Biochemist: A lone tryptophan marks the site on our target, a DUF458 domain-containing protein.

The target sequence: MRFMSPTKGNMTMDDVAADISAYIAEQSEDRYRLIVGSDSQPHLARQSTLFVTAIVVHRVGKGARFYILKRPYKRPIPLRQRIFMEASMALEIVHELEKALGPHRVALPIEVHLDVGEDGETKALIKDLIGWVTQSGYLPKIKPESFGASKVADRYSKS

The starting minibinder, 63 residues long: MKEELKEKIRKIFMEKLDKGFEKFEKKLKGVKDKKVENELQSLYMKFLFKQVNKYIKILDKIK

Folding the sequences together gives this model.
């Protein structure tokens, strides 16, 4: 499992956890948000789906670092299945991140962002996913508070 | 070696989730009552959540 950072290149989860810990330690008095976001896009021309998971450490009001994992899947996946798979992948990544941060981890709640709205045919699924994320010990966010993982550079590189 | 085994398990599990979800959604197409459809979807989602939770714990044991 390898993440791409715009500033630090190719990273393992252990590298990501170390970078997050160092980033926080540099300005330990600042307020931080730790976020895992997930989304996906079907690529019909390639007969595939691209799942994107992003880890973000946000120094509130000052900047952020982010780490992007891309997982291609060998067929286009319908919307409801994509949303469920996005949530499943995000929870796996959050679990791996918590373990890599270890017992001396920063006492920050981890936000899980699903870039979905509650409207339409997916409303019941999204409600169940919110419950699952909450029961797993994390803070679920959906639109409008959530970010799309594939758009993390646009959201955080300008703020 | 451990990461290669984990990735193989991830691929197998994701394929099983995909196929299971697809079969369930096809069965739901015959359900016309929206309240019943939503209840069946919720029941299946809670079952899948338990499977994903177990899968994540299995991946932990590979280290």
């Amino acid at each position: 499992m390898r993440f791409m950072s715009p500033t630090k290149g190719n990273m393992t989860m252990d590298d990501v956890a170390a970078d997050i810990s160092a980033y926080i330690a540099e300005q330990s008095e600042d307020r931080y948000r730790l976020i895992v976001g997930s989304d996906s896009q079907p690529h019909l021309a390639r007969q595939s789906t691209l799942f994107v998971t992003a880890i973000v450490v946000h120094r509130v009001g000052k900047g952020a670092r982010f780490y992007i994992l891309k997982r291609p899947y060998k067929r286009p996946i319908p919307l409801r299945q994509r949303i469920f798979m996005e949530a499943s992948m995000a929870l796996e990544i959050v679990h791996e991140l918590e373990k890599a941060l270890g017992p001396h981890r920063v006492a920050l709640p981890i936000e899980v962002h699903l870039d979905v709205g509650e409207d339409g045919e997916t409303k019941a699924l999204i409600k169940d996913l919110i419950g699952w994320v909450t029961q797993s010990g994390y803070l679920p966010k959906i639109k409008p508070e959530s970010f799309g993982a594939s758009k993390v550079a646009d959201r955080y590189s300008k703020s | 070696m451990k990461e290669e085994l984990k990735e193989k398990i991830r691929k197998i599990f994701m394929e099983k989730l995909d196929k299971g979800f697809e079969k369930f959604e096809k069965k739901l197409k015959g359900v016309k009552d929206k309240k019943v459809e939503n209840e069946l979807q919720s029941l299946y989602m809670k079952f899948l959540f338990k499977q994903v939770n177990k899968y994540i714990k299995i991946l932990d044991k590979i280290k």

How do they meet?

Structural biologist: Two binder helices lie across a mostly helical target surface that includes that tryptophan, W132. Every structure and binding outcome here is predicted rather than measured. Each candidate mutates the best binder so far, its parent.

Biochemist: If the binder carries M45A+F49I+Q51E, does binding get stronger?

Structural biologist: In its second helix, M45 touches target L125, F49 nestles among target F84, D128, L129 and W132, and Q51 has no regular partner. No, predicted binding weakens greatly. The pose shifts, A45 meets F84, I49 keeps only W132, and binder L17 and F21 leave F84. Lost hydrophobic bulk may be responsible.

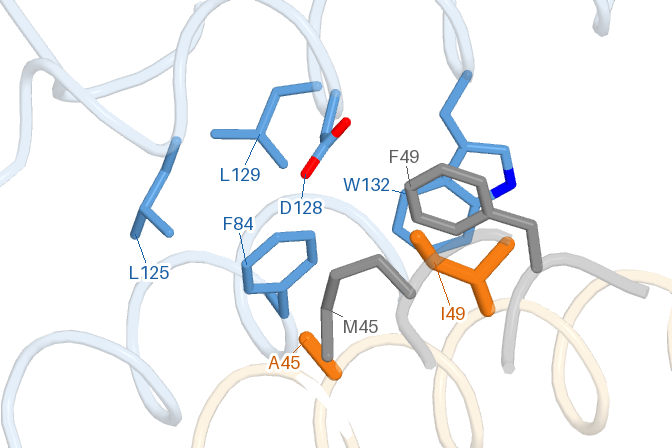
F49I and M45A beside target F84, L125, D128, L129 and W132, with old side chains gray, new ones orange and target residues blue. Each close-up shows one of several predicted models, with close polar atoms joined by dashes; the discussion ignores those that don't recur across predictions.

Biochemist: Does M14V+F49L+K63L hold on more tightly?

Structural biologist: Besides F49, this changes first-helix M14, resting on target M89, and terminal K63, near target K99. Seemingly not; its predicted grip loosens drastically. No reliable pose emerges, so contacts cannot explain why.

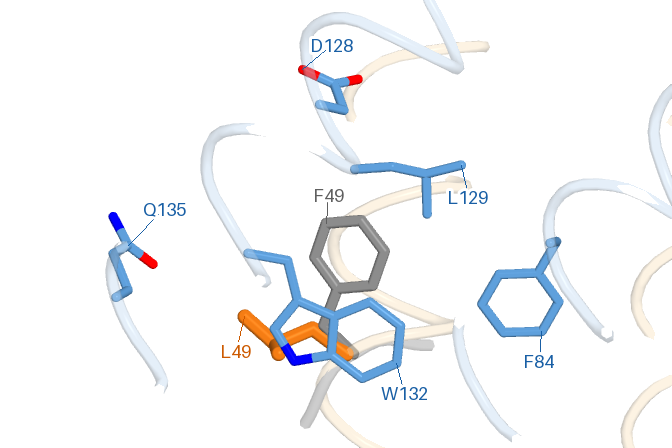
F49L, overlaid on the parent's pose, with target F84, D128, L129 and W132.

Biochemist: What is the expected outcome of E22Q+Y44F+M45A?

Structural biologist: E22 grazes target R75 and Q81, Y44 has no lasting contact, and M45 leans on target L125. Binding is likely improved, making this the parent. Q22 settles against R75, F44 stays free, and A45 only brushes target F84 and L125. Binder Q41 also reaches target R80. The helices may seat better, though no single mutation can take credit.

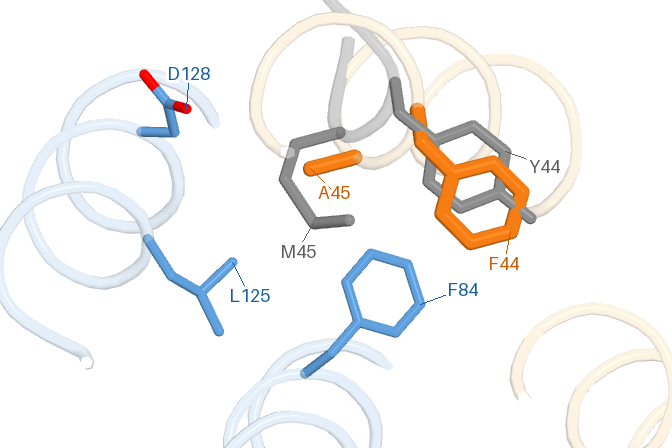
M45A and Y44F with target F84, L125 and D128.

Biochemist: Is D18P+F49L+D60R a stronger or weaker binder than that parent?

Structural biologist: D18 hydrogen-bonds to target Y73 and Q81 and pairs with R75, F49 occupies its pocket, and D60 engages target H95 and K99. Much weaker, by prediction, with no dependable placement. Proline could disrupt the first helix and its polar bonds, but the other mutations may contribute.

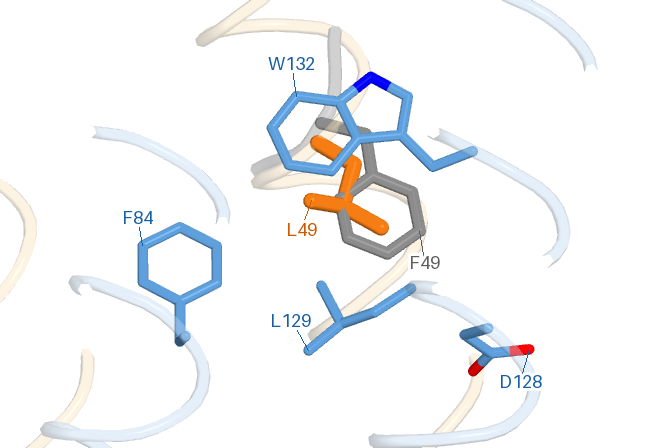
F49L with target F84, D128, L129 and W132.

Biochemist: Would A45G strengthen binding?

Structural biologist: A45 lightly contacts target F84 and L125. No, it is predicted to weaken instead. G45 just skims F84. With so little contact at stake, glycine's poor helix-forming tendency is a plausible cause.

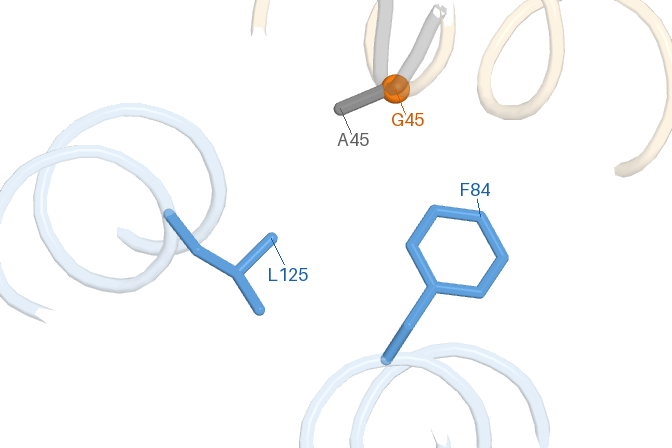
A45G with target F84 and L125.

Biochemist: Does the D60N candidate grip more tightly?

Structural biologist: D60, late in the second helix, hydrogen-bonds to target H95 and forms a salt bridge with K99, but lies near the target's negative E96. Seemingly yes, in the prediction, and it becomes the parent. N60 trades those contacts for a backbone hydrogen bond with K99. Relieving the repulsion probably outweighs losing the bridge.

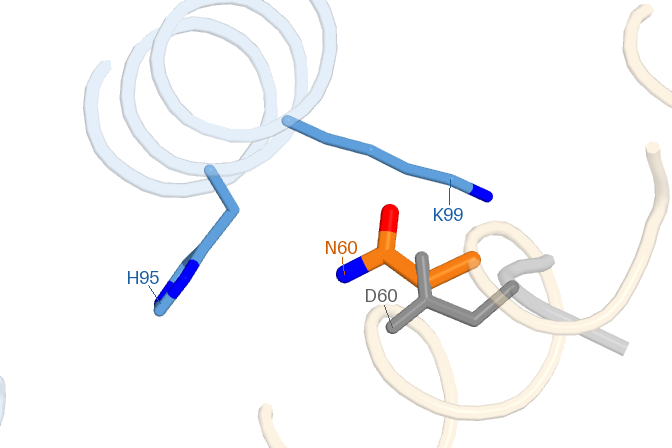
D60N with target H95 and K99.

Biochemist: How is K16F+F49I+N53K expected to compare?

Structural biologist: K16 lacks a steady partner, while N53 hydrogen-bonds to target W132, beside F49. Binding is likely impaired. F16 remains unengaged, I49 loses target L129, and K53 rests on W132 without the hydrogen bond. A new salt bridge from binder K46 to target D128 apparently cannot compensate.

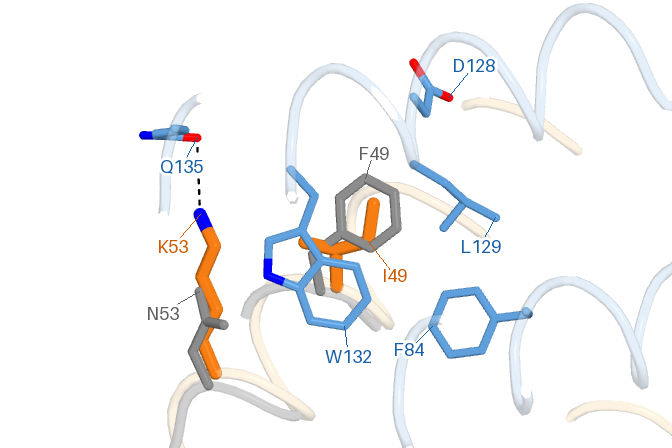
F49I and N53K with target F84, D128, L129 and W132.

Biochemist: Is M14Q+E25K+K46F stronger or weaker?

Structural biologist: Here M14 lies against target Y73, M85 and M89, E25 has no persistent contact, and K46 grazes target D128. Far weaker, as modelled, and its position is uncertain. Polar glutamine may suit that greasy patch poorly, though its effect isn't isolated.

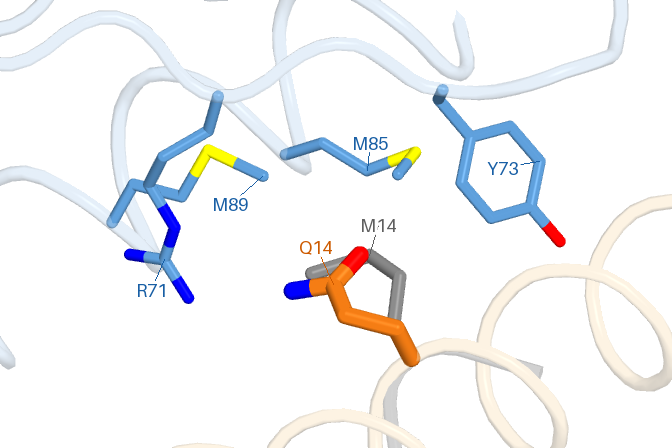
M14Q, overlaid on the parent's pose, with target R71, Y73, M85 and M89.

Biochemist: With D18M+F21N+F49G, would binding get stronger?

Structural biologist: D18 links target Y73, R75 and Q81; F21 covers target Q81 and F84, which F49 also touches. No, computed binding falls sharply, leaving no trustworthy pose. Removing two rings and a polar anchor together presumably costs too much.

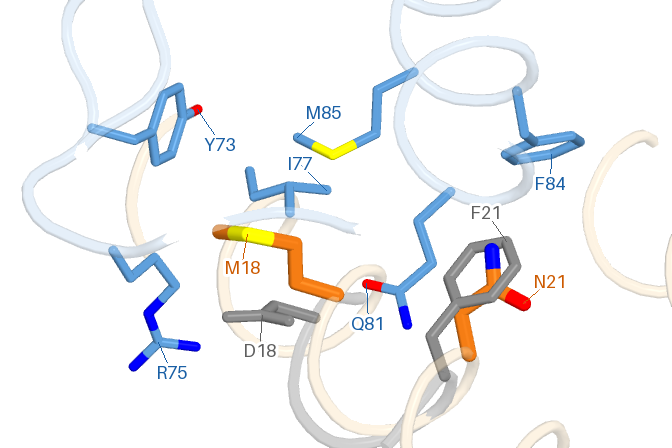
D18M and F21N with target Y73, R75, Q81 and F84.

Biochemist: Does E25L+V52A+L59V hold the target more firmly?

Structural biologist: E25 is unpaired, V52 fits against target F84, S88 and W132, and L59 meets target E92. Seemingly not; the modelled grip is far looser, without a convincing arrangement. Shorter side chains at 52 and 59 might leave gaps.

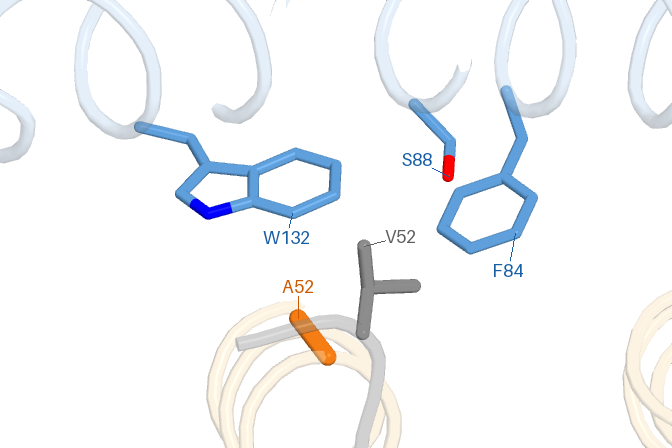
V52A with target F84, S88 and W132.

Biochemist: What should we expect from K6E+Q41I+F49I?

Structural biologist: K6 brushes target E96, Q41 hydrogen-bonds to target R80, and F49 fills its pocket. Likely poorer binding than the parent's. E6 puts a negative charge near E96, I41 contacts target R80 and L125, and I49 loses target D128 and L129. Binder D18 also releases target Y73. Repulsion and an underfilled pocket could both matter.

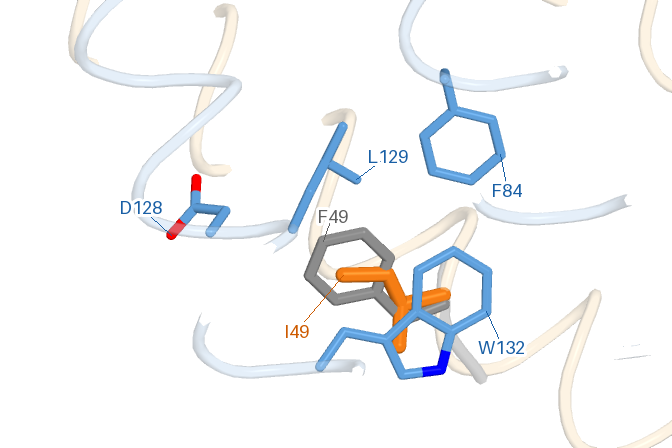
F49I with target F84, D128, L129 and W132.

Biochemist: Is F21N alone stronger or weaker?

Structural biologist: F21 lays its ring on target Q81 and F84. Much weaker, the prediction says. N21 keeps Q81 but loses F84, and binder D18 loses its hydrogen bond to Q81. The ring seems both to cover a hydrophobic surface and to steady the neighboring polar bonds.

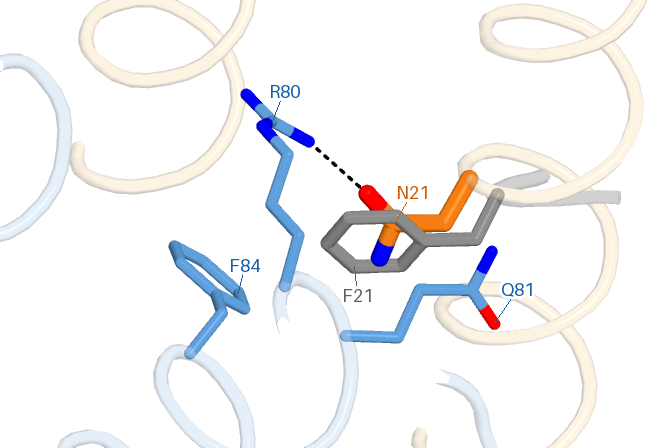
F21N with target R80, Q81 and F84.

Biochemist: If the binder carries K63R, does binding strengthen?

Structural biologist: K63, at the binder's tip, hardly reaches target K99. No, predicted binding stays about the same, so the parent stays. R63 lies against K99 and forms a salt bridge with target D14, perhaps worth little at a mobile chain end.

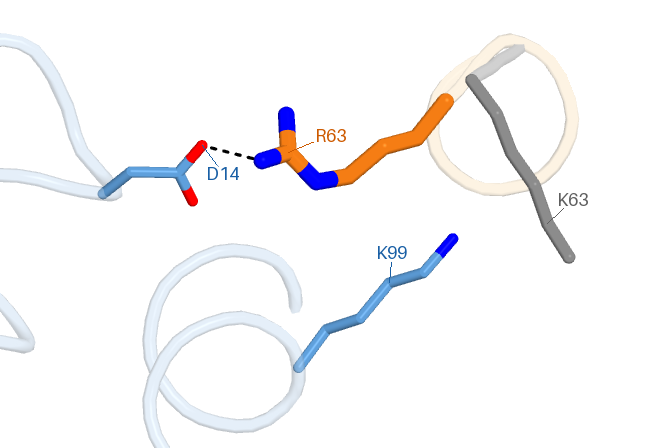
K63R with target D14 and K99.

Biochemist: Does E37R+Q41I+I58T hold on more tightly?

Structural biologist: All lie in the second helix, and only Q41 has a steady partner, target R80. Seemingly yes; the predicted grip tightens, and this becomes the parent. R37 pairs with target E121 despite the positive R80 nearby, I41 rests on R80, and T58 stays free. Binder E25 now bridges to R80, and binder N38 meets target A124. The added charge pairs may explain the gain, but the mutations' shares are unknown.

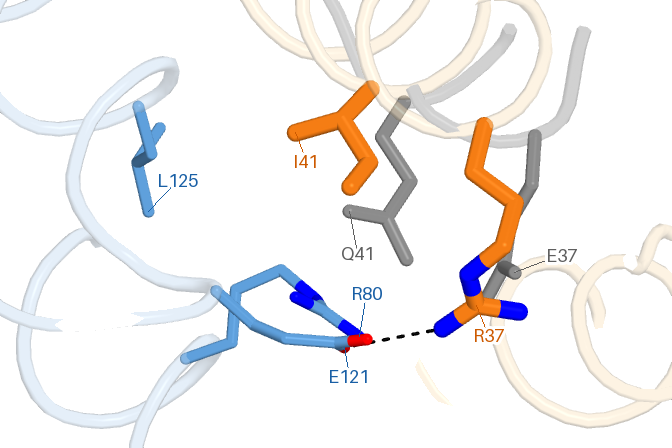
Q41I and E37R with target R80, E121 and L125.

Biochemist: What is the outlook for M14P+N38D+V52H?

Structural biologist: M14 touches target M89, N38 target A124, and V52 target F84, S88 and W132. Binding is likely severely impaired. P14 contacts target Y73 instead, D38 keeps A124, and H52 hydrogen-bonds to S88 but leaves F84. Proline may distort its helix, and histidine may fit valine's niche badly.

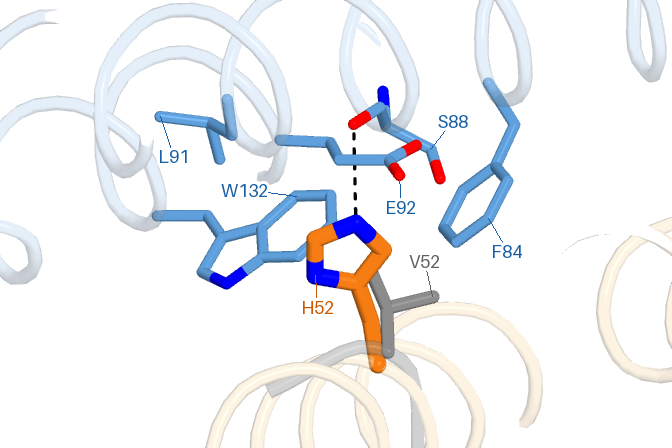
V52H with target F84, S88, L91, E92 and W132.

Biochemist: Is K46H+F49V+I62F stronger or weaker than the parent?

Structural biologist: K46 skims target D128, beside F49's pocket, and I62, in the tail, skims target K99. Weaker, as computed. H46 remains marginal, F62 finds no regular partner, and V49 keeps target F84 and W132 but loses D128 and L129. Valine is probably too short to span the pocket.

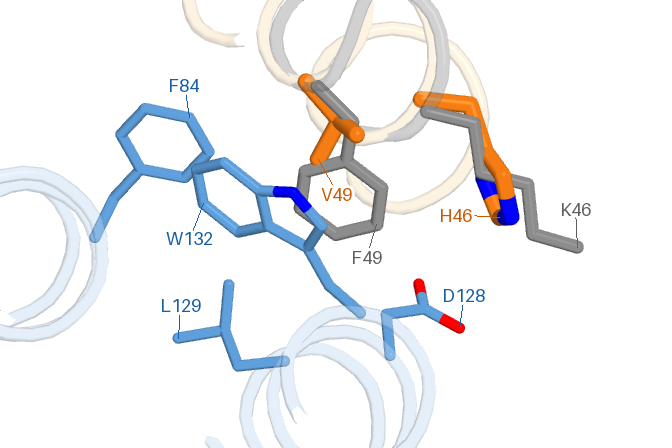
F49V and K46H with target F84, D128, L129 and W132.

Biochemist: Which design comes out best overall?

Structural biologist: The one carrying E22Q+E37R+Q41I+Y44F+M45A+I58T+D60N. It is predicted to bind far better than the start, with a confidently modelled interface.

Its sequence: MKEELKEKIRKIFMEKLDKGFQKFEKKLKGVKDKKVRNELISLFAKFLFKQVNKYIKTLNKIK

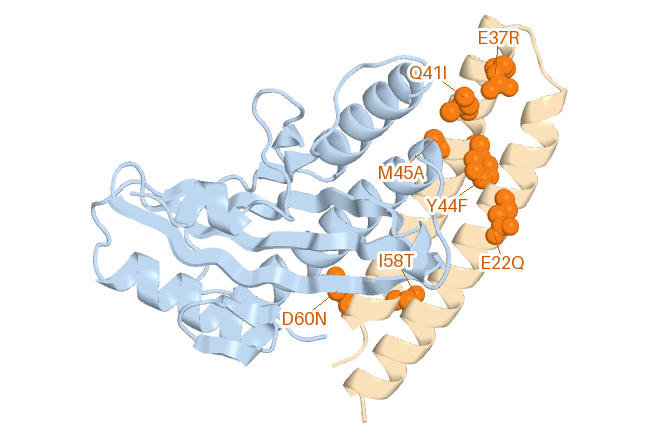
The final complex, with the target pale blue, the binder pale orange and side chains that differ from the start as orange spheres.

Biochemist: So what does this target want from a binder?

Structural biologist: The predictions favor hydrophobic cover over target F84 and W132: aromatic rings at binder positions 21 and 49, and a compact valine at 52. The evidence is cleanest for F21. Every candidate replacing F49 or V52 fares worse, but each carries other mutations too.

Around that core, the favored binder keeps M14 on target M89, D18 bonded to target Y73, R75 and Q81, and N53 bonded to W132. Binder E25 and R37 complement target R80 and E121, and neutral asparagine is preferred to aspartate at 60, near target E96.

The predictions argue against shrinking the rings, placing negative charge near E96, or taking alanine 45 down to glycine. More tentatively, they also disfavor proline in the first helix and polar side chains at 14 or 52.